# A nanobody against the toxin ParE1/3/4

The surface this nanobody covers on the toxin ParE1/3/4 consists of helical faces and a neighbouring strand, with hydrophobic side chains set among polar ones. All structures and binding outcomes here are computational estimates, and none has been measured.

Target sequence: MVQIKWAKRALHDLHEIYEFIATDSPRYAQIQVERIQESVLNLAKFPSLGRQVPEFPHLPYREVLVGNYRVLYRVEEKAGRILVMSVVHGRRLLKEPPNYG

Starting nanobody: EVQLVESGGGLVQAGGFLRLSCELRGSTLDFVVVAWFRQAPGKEREFVAGMLFYTTYAEFVKGRFTISRDNAKSTVYLQMSSLKPEDTAIYFCARSSEFIPFRDPEEYEYWGRGTQVTVSS

Backbone model:
Amino acid sequence: MVQIKWAKRALHDLHEIYEFIATDSPRYAQIQVERIQESVLNLAKFPSLGRQVPEFPHLPYREVLVGNYRVLYRVEEKAGRILVMSVVHGRRLLKEPPNYG
Amino acid sequence: EVQLVESGGGLVQAGGFLRLSCELRGSTLDFVVVAWFRQAPGKEREFVAGMLFYTTYAEFVKGRFTISRDNAKSTVYLQMSSLKPEDTAIYFCARSSEFIPFRDPEEYEYWGRGTQVTVSS
């Protein structure tokens, strides 16, 4: 199994998702964030489960869909880990590759 | 190096109140998971409460405890009320720099040495 690393951008995205949903229901917000986390944890067993990110077909980025959210990641083979780069709403078209510093 | 120092434990009668503190030395609270666990004699360490940008509690808490933090002081709190004798345990704080499942003690990188809470009838 590979290690999971969350980029700061991805944690910021999760926080914004939580706050948006929590305006109506903090409990439902927690459930959604934890669903996203569970899907990412599953990538430790199956790193290639996600599909190629269609906006950036030339980059080694993959995504999994969790409800209405796209979880963007890449496999860092030499480090033996997955880097979760961003979490965005599924209807949002990405204009730039995720910034990971 | 990162150190976690718990304080605020003690002897209290059932129905009483305590506030536990955990100072994180050598670390900020930015983007870190923090949690409280407890261990009674002869039992396994069990999750009590955890937080990042949201909080989660063990079911046995039933609204009696509140986890909170003061980022300026790099300190995490556990406000305990309506204490019961079964809450008697050593309470530990824990910290992870990764977004891990809060309930899994194996995922935490740093642990305090614990503070004893004893609740008498």
């Amino acid at each position: 199994m590979v290690q999971i690393k969350w980029a700061k951008r991805a944690l910021h995205d999760l926080h914004e998702i939580y706050e948006f949903i929590a305006t109506d229901s903090p409990r439902y917000a927690q459930i959604q964030v934890e669903r996203i986390q569970e899907s990412v944890l599953n990538l430790a067993k199956f790193p290639s489960l996600g599909r190629q990110v269609p906006e950036f077909p030339h980059l080694p980025y993959r995504e999994v869909l969790v409800g209405n959210y796209r979880v963007l990641y890449r496999v860092e083979e030499k480090a033996g880990r997955i880097l979760v780069m961003s979490v965005v709403h599924g209807r949002r078209l990405l204009k730039e590759p995720p910034n990971y510093g | 190096e990162v150190q976690l120092v718990e304080s605020g434990g003690g002897l209290v009668q059932a129905g009483g109140f305590l506030r536990l503190s955990c100072e994180l030395r050598g670390s900020t609270l930015d983007f870190v998971v923090v949690a409280w666990f407890r261990q009674a004699p002869g039992k396994e360490r069990e999750f009590v409460a955890g937080m990042l940008f949201y909080t989660t509690y063990a079911e046995f808490v039933k609204g009696r405890f509140t986890i909170s933090r003061d980022n300026a002081k790099s300190t995490v709190y556990l406000q305990m009320s309506s204490l019961k004798p079964e809450d008697t345990a050593i309470y530990f704080c824990a910290r992870s720099s990764e977004f891990i499942p809060f309930r899994d003690p194996e995922e935490y990188e740093y642990w305090g040495r614990g503070t004893q809470v004893t609740v008498s009838s």

Residues are numbered sequentially along each chain, without an antibody numbering scheme. In CDR1 of the binder, F31 touches target L11. In CDR2, F53 lies against target L14, H15, Y18 and V33, while Y54 and T56 hydrogen-bond to target E34 and Q30, respectively. CDR3 reaches from the target's strand at K5 and W6 across to L41.

Each variant is made from, and compared with, the reference: the best design up to that point, initially the starting nanobody. All mutations are in the binder.

## The aromatic residues and the target's strand

What does F53→H + Y54→H + E98→L + F99→L do? Predicted binding is greatly reduced. The model cannot place this variant reliably, so only the old contacts offer clues. Large rings that cover the target's helices give way to smaller side chains, and leucine cannot keep the salt bridge from binder E98 to target K5.

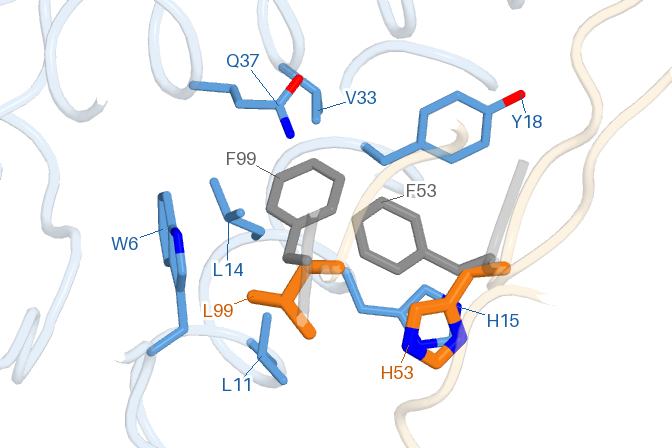
F99→L and F53→H laid onto the reference pose near target W6, L14, Y18 and V33, with old side chains gray, new ones orange and target residues blue. The close-ups each come from a single predicted structure, whose polar contacts are dashed; the description keeps to bonds found in a majority of the models.

How does F53→H + P101→Q fare? The modelled interaction gets much weaker, and no dependable pose emerges. In the reference, binder F53 covers a largely hydrophobic patch and P101 rests on target Q37 and L41. Both replacements are more polar and may suit those surfaces poorly.

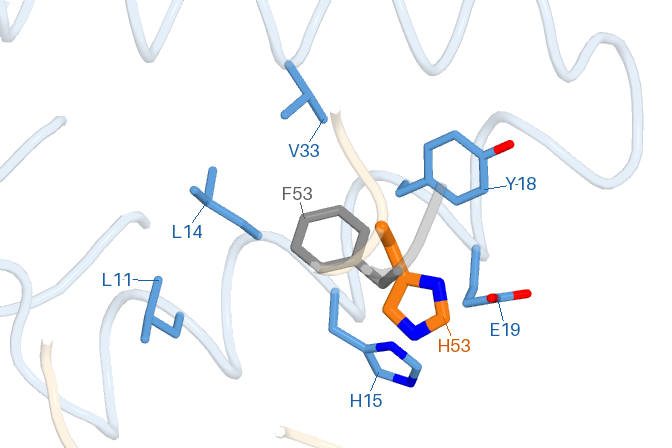
F53→H beside target L14, H15, Y18 and V33.

What follows from F31→L + F53→W + T56→A? Predicted binding is essentially unchanged. Binder W53 keeps the phenylalanine's partners, and L31 meets target K8 instead of L11. The hydrogen bonds to target Q30 and E34 disappear, as does binder F99's contact with target V33. The larger ring may offset these losses, but the reference stays.

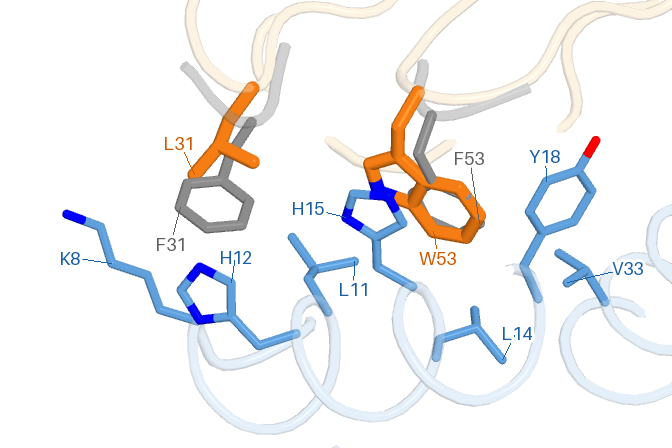
F53→W and F31→L with target K8, L11, L14, H15 and Y18.

What about Y54→N + F99→P? This pair is predicted to be strongly deleterious and leaves the pose uncertain. Asparagine lacks the reach of binder Y54 across target Y18, Q30, V33 and E34. Proline removes the ring that meets target W6, L11, L14, V33 and Q37, and it constrains a backbone that hydrogen-bonds to Q37.

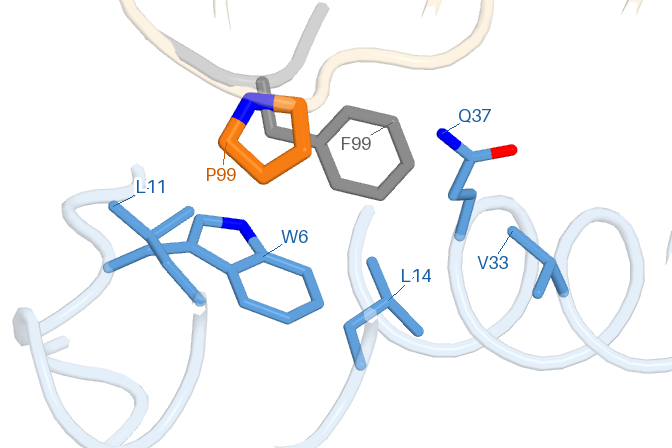
F99→P among target W6, L11, L14, V33 and Q37.

How does F31→L + E98→Q compare? Predicted affinity is higher, and this variant becomes the reference. Binder L31 touches target K8 and H12 as well as L11. Q98 gives up the salt bridge but lies along target K5 and hydrogen-bonds to the backbone of W6. A glutamine amide can donate a hydrogen bond, which may suit a strand edge better than a carboxylate does. Binder P101 loses contact with target Q37.

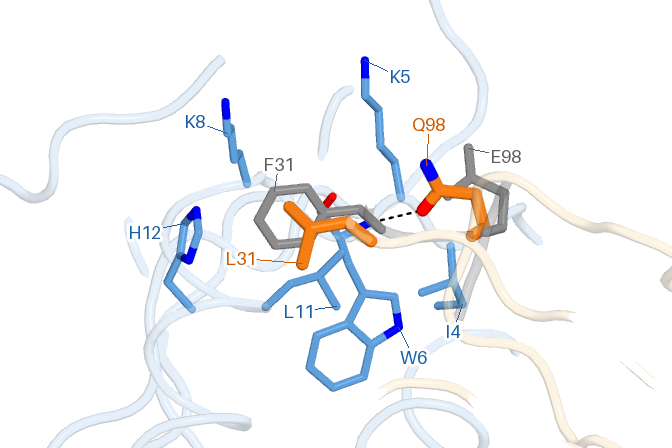
F31→L and E98→Q near target K5, W6, K8, L11 and H12.

## The loops across the helices

What happens with L31→Q + I100→Y? Predicted binding is sharply reduced, and the nanobody docks differently. Binder Q31 moves to target K5 and W6. Y100 trades the backbone bond to target Q37 for packing on L14, Y18 and V33 and hydrogen bonds to H15 and Q30. It thus takes over much of binder F53's patch, and these new contacts apparently do not compensate for the old arrangement.

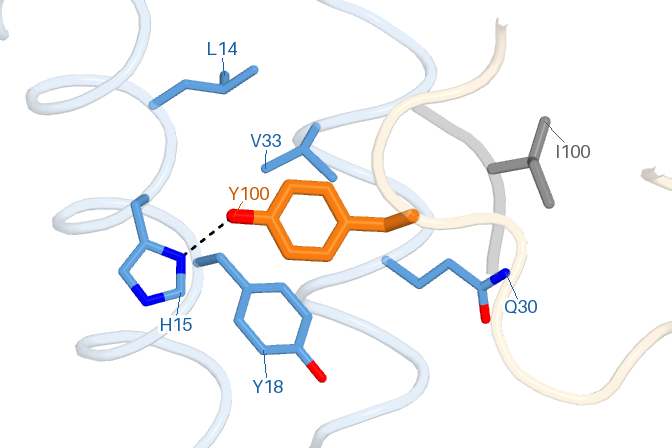
I100→Y near target L14, H15, Y18, Q30 and V33, with the old binder laid onto the new pose.

What is the effect of D30→P + Y54→F + T56→Y + F102→D? The modelled interaction gets far weaker, with no trustworthy placement. Phenylalanine lacks the hydroxyl that binder Y54 offers target E34, and a bulky tyrosine may not fit where T56 bonds to target Q30. Binder D30 and F102 have little or no target contact, though replacing them could alter the loops.

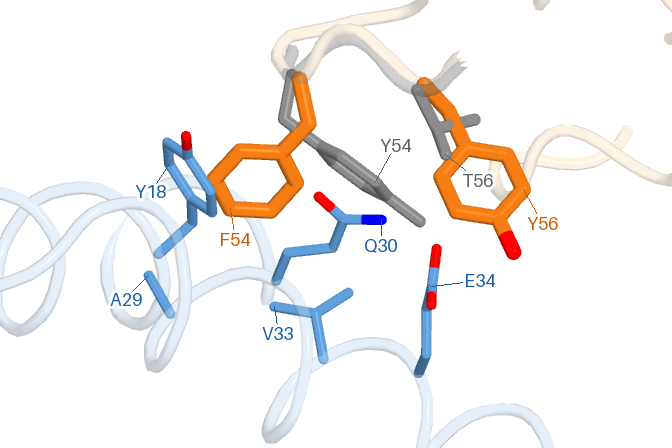
Y54→F and T56→Y laid onto the reference pose near target Y18, Q30 and E34.

Where does L31→I + F53→P + Y54→F + P101→L lead? Predicted affinity is much lower, and the pose is unresolved. Although the new side chains are all nonpolar, CDR2 loses both the ring at 53 and the hydroxyl at 54. The residues facing target L11 and L41 also change shape, so the cause cannot be narrowed down.

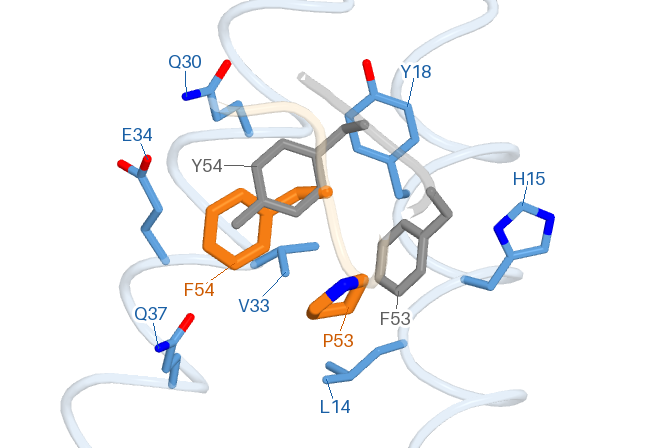
Y54→F and F53→P with target L14, H15, Y18, V33 and E34.

What does F53→L + Q98→E + P101→L + F102→H bring? It is predicted to weaken binding greatly, and the model finds no convincing complex. Leucine offers no flat face to target H15 and Y18, and glutamate removes the amide that bonds to the W6 backbone. The starting design docks with E98, so that reversal alone seems an unlikely explanation.

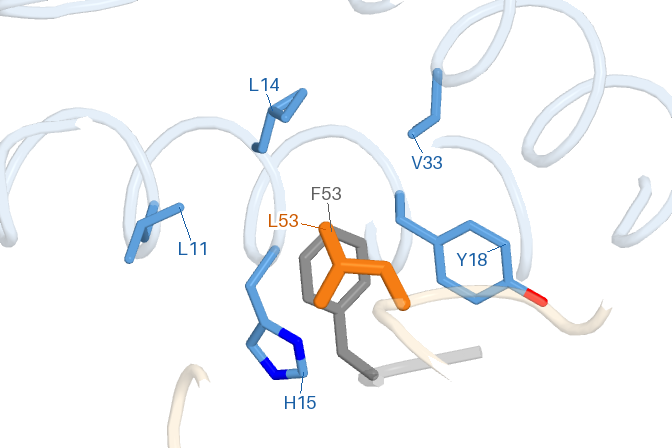
F53→L facing target L14, H15, Y18 and V33.

How does F53→Y + Y54→F + T55→I + F99→E perform? Predicted binding falls steeply, without a reliable pose. A plausible cause is the charge placed where binder F99 sits among target W6, L11, L14 and V33, since burying a carboxylate is costly. The hydroxyl that bonds to target E34 is also gone, and the separate effects at 53 and 55 are unknown.

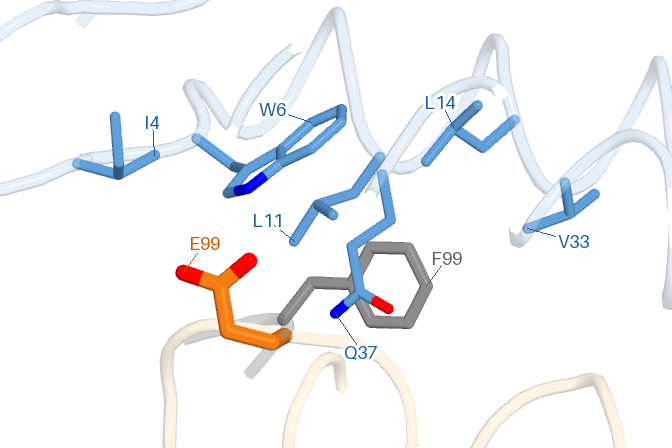
F99→E laid onto the reference pose near target W6, L11, L14 and V33.

And F53→W + I100→M? Predicted affinity is far lower. Binder M100 keeps the backbone bond to target Q37, but W53 no longer reaches target V33. Binder L31 loses target K8 and H12, and Y54 loses its bond to E34. Tryptophan appeared earlier in a neutral variant, so its bulk alone does not explain this drop.

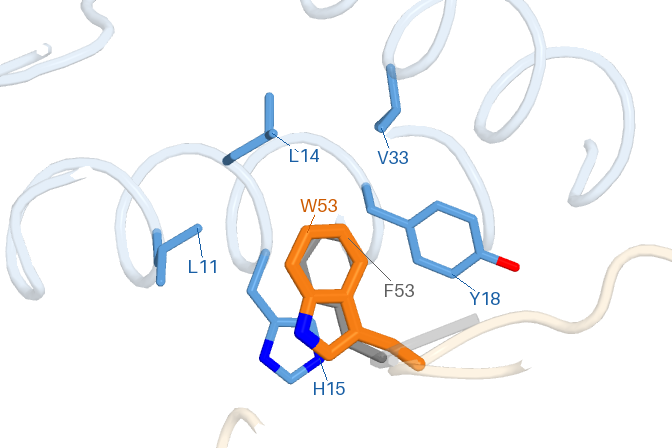
F53→W beside target L14, H15, Y18 and V33.

What comes of D30→N + T56→S + F99→S + I100→V? The combination is predicted to be highly deleterious. Binder S99 hydrogen-bonds to target W6 and Q37 but leaves L11, L14 and V33, suggesting that polar bonds cannot replace the ring's packing. Binder S56 and V100 lose their bonds to target Q30 and Q37, Y54 loses its bond to E34, and L31 retreats from K8 and H12.

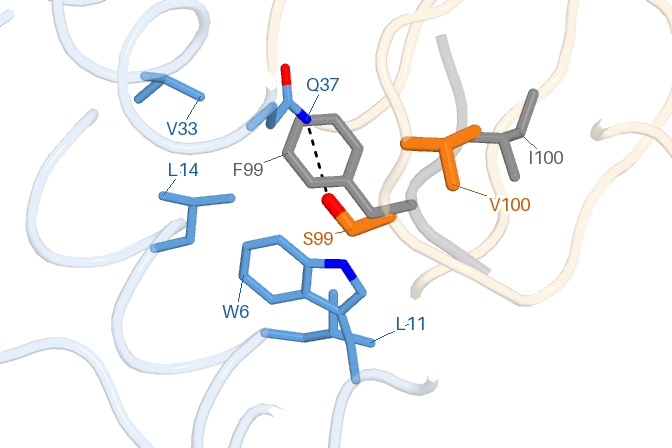
F99→S and I100→V near target W6, L11, L14, V33 and Q37.

## The rim and the supporting residues

What results from V33→I + T56→K + S96→I + P105→L? The modelled interaction gets stronger, making this the new reference. Binder K56 exchanges threonine's bond to target Q30 for packing and a salt bridge with E34, a natural match for a long, positive side chain. Binder Q98 gains target W6 and P101 regains Q37, while L31 loses K8. Binder I33, I96 and L105 make no lasting target contact but might support the loops, so lysine cannot take sole credit.

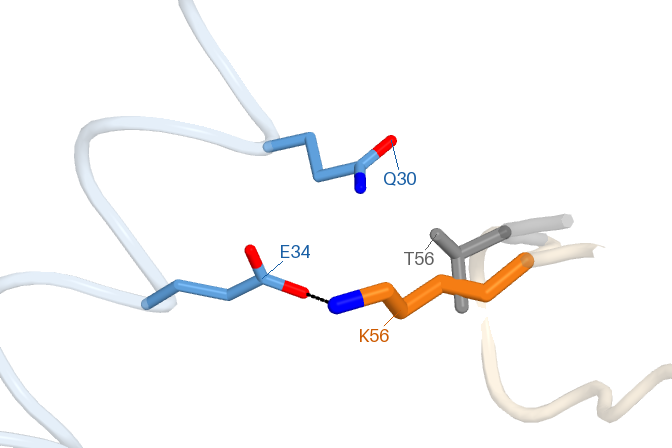
T56→K with target Q30 and E34.

How does Q98→D + P101→R turn out? Predicted binding is markedly reduced. Binder D98, shorter and unable to donate a side-chain hydrogen bond, only grazes the target's strand. R101 keeps target L41 but loses Q37. The effect seems to spread to CDR2, where Y54 loses its bond to target E34 and K56 its packing there.

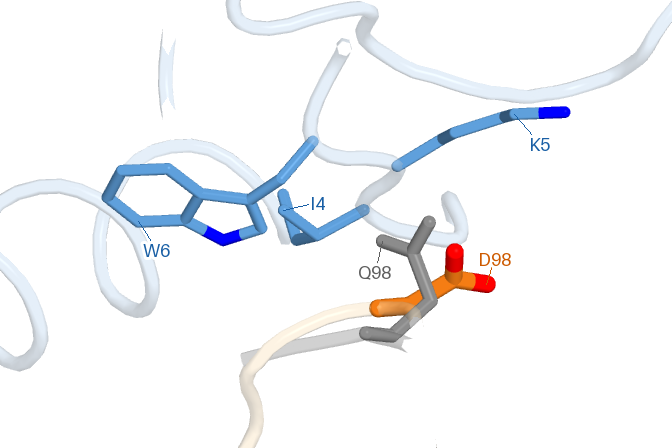
Q98→D beside target I4, K5 and W6.

What changes with F99→L + I100→Y? The modelled interaction gets much weaker. Binder L99 touches target W6, L11 and Q37 but misses L14 and V33 and loses the backbone bonds at this position, suggesting that leucine is too small. Y100 keeps its backbone bond to target Q37. Binder P101 loses Q37, however, and Y54's bond and K56's packing at target E34 are lost too.

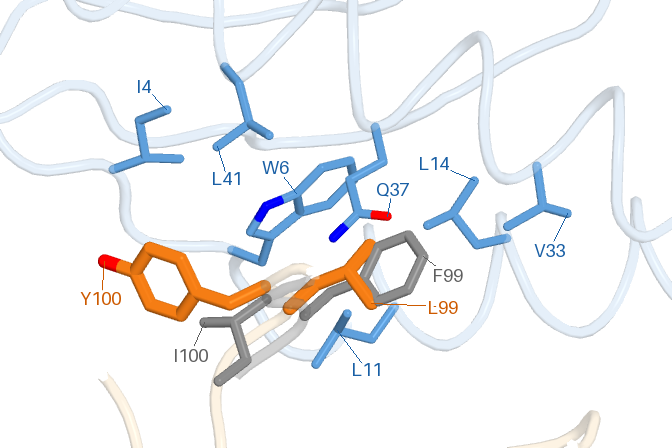
F99→L and I100→Y near target W6, L11, L14, V33, Q37 and L41.

What does R103→D + D104→A + E106→G do? It is predicted to be about neutral and is not carried forward. None of these binder positions holds a steady target contact before or after, which probably explains why they tolerate changes in charge.

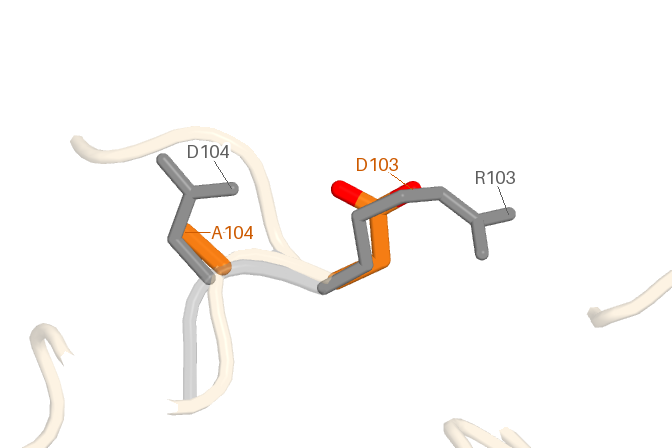
R103→D and D104→A, with no target residue close enough to be drawn.

How does F53→Y + S97→D + D104→A fare? Predicted binding is improved, and the mutations are kept. Binder Y53 stays on target H15 and Y18 but leaves L14 and V33, while Y54 picks up V33 and L31 gains H15. D97 only brushes target L11, and A104 remains out of contact. A small repacking may help, but the contacts do not single out a cause.

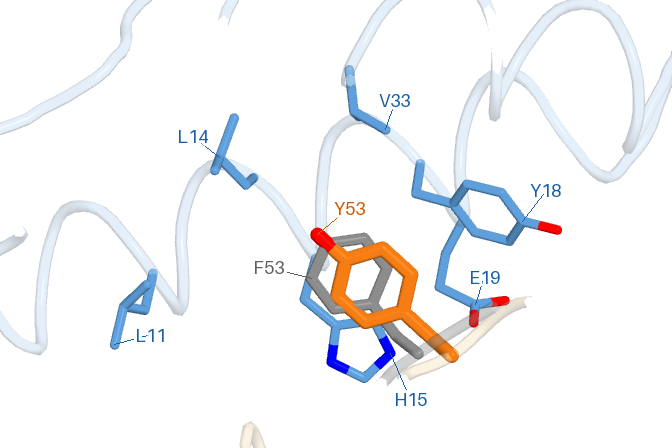
F53→Y near target L14, H15, Y18, E19 and V33.

## The resulting interface

This last variant is the best overall, with a confidently modelled interface and much higher predicted affinity than the start. It carries F31→L + V33→I + F53→Y + T56→K + S96→I + S97→D + E98→Q + D104→A + P105→L.

Final nanobody: EVQLVESGGGLVQAGGFLRLSCELRGSTLDLVIVAWFRQAPGKEREFVAGMLYYTKYAEFVKGRFTISRDNAKSTVYLQMSSLKPEDTAIYFCARIDQFIPFRALEEYEYWGRGTQVTVSS

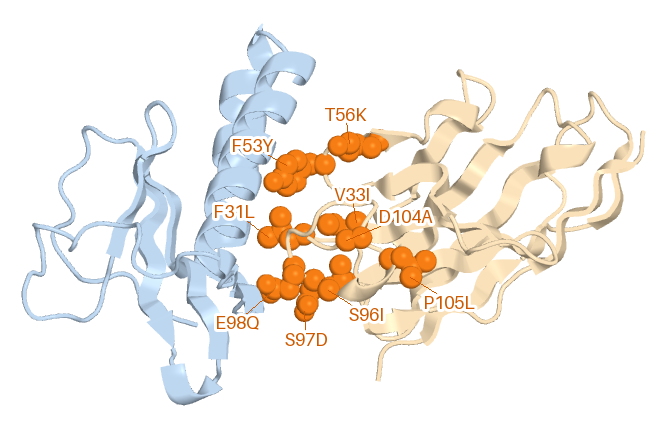
The whole final complex, with the target pale blue, the binder pale orange and side chains that differ from the start as orange spheres.

Because every variant combines mutations, the preferences at single positions are inferences. The predictions favor a hydrophobic centre, with binder F99 against target W6, L14 and V33, and phenylalanine or tyrosine at 53 against target H15 and Y18. Around it, they favor leucine at 31 on target L11, H12 and H15, and glutamine at 98 bonding to the W6 backbone. Target E34 is best served by the hydroxyl of binder Y54 and a positive lysine at 56. Binder I100 and P101 complete the interface, with a backbone bond to target Q37 and packing on Q37 and L41.

The predictions argue against smaller or charged residues at 99, histidine, leucine or proline at 53, and loss of the tyrosine at 54. Every variant that replaces I100 or P101 also has much lower predicted affinity, whereas binder positions 103, 104 and 106 appear to leave room for change.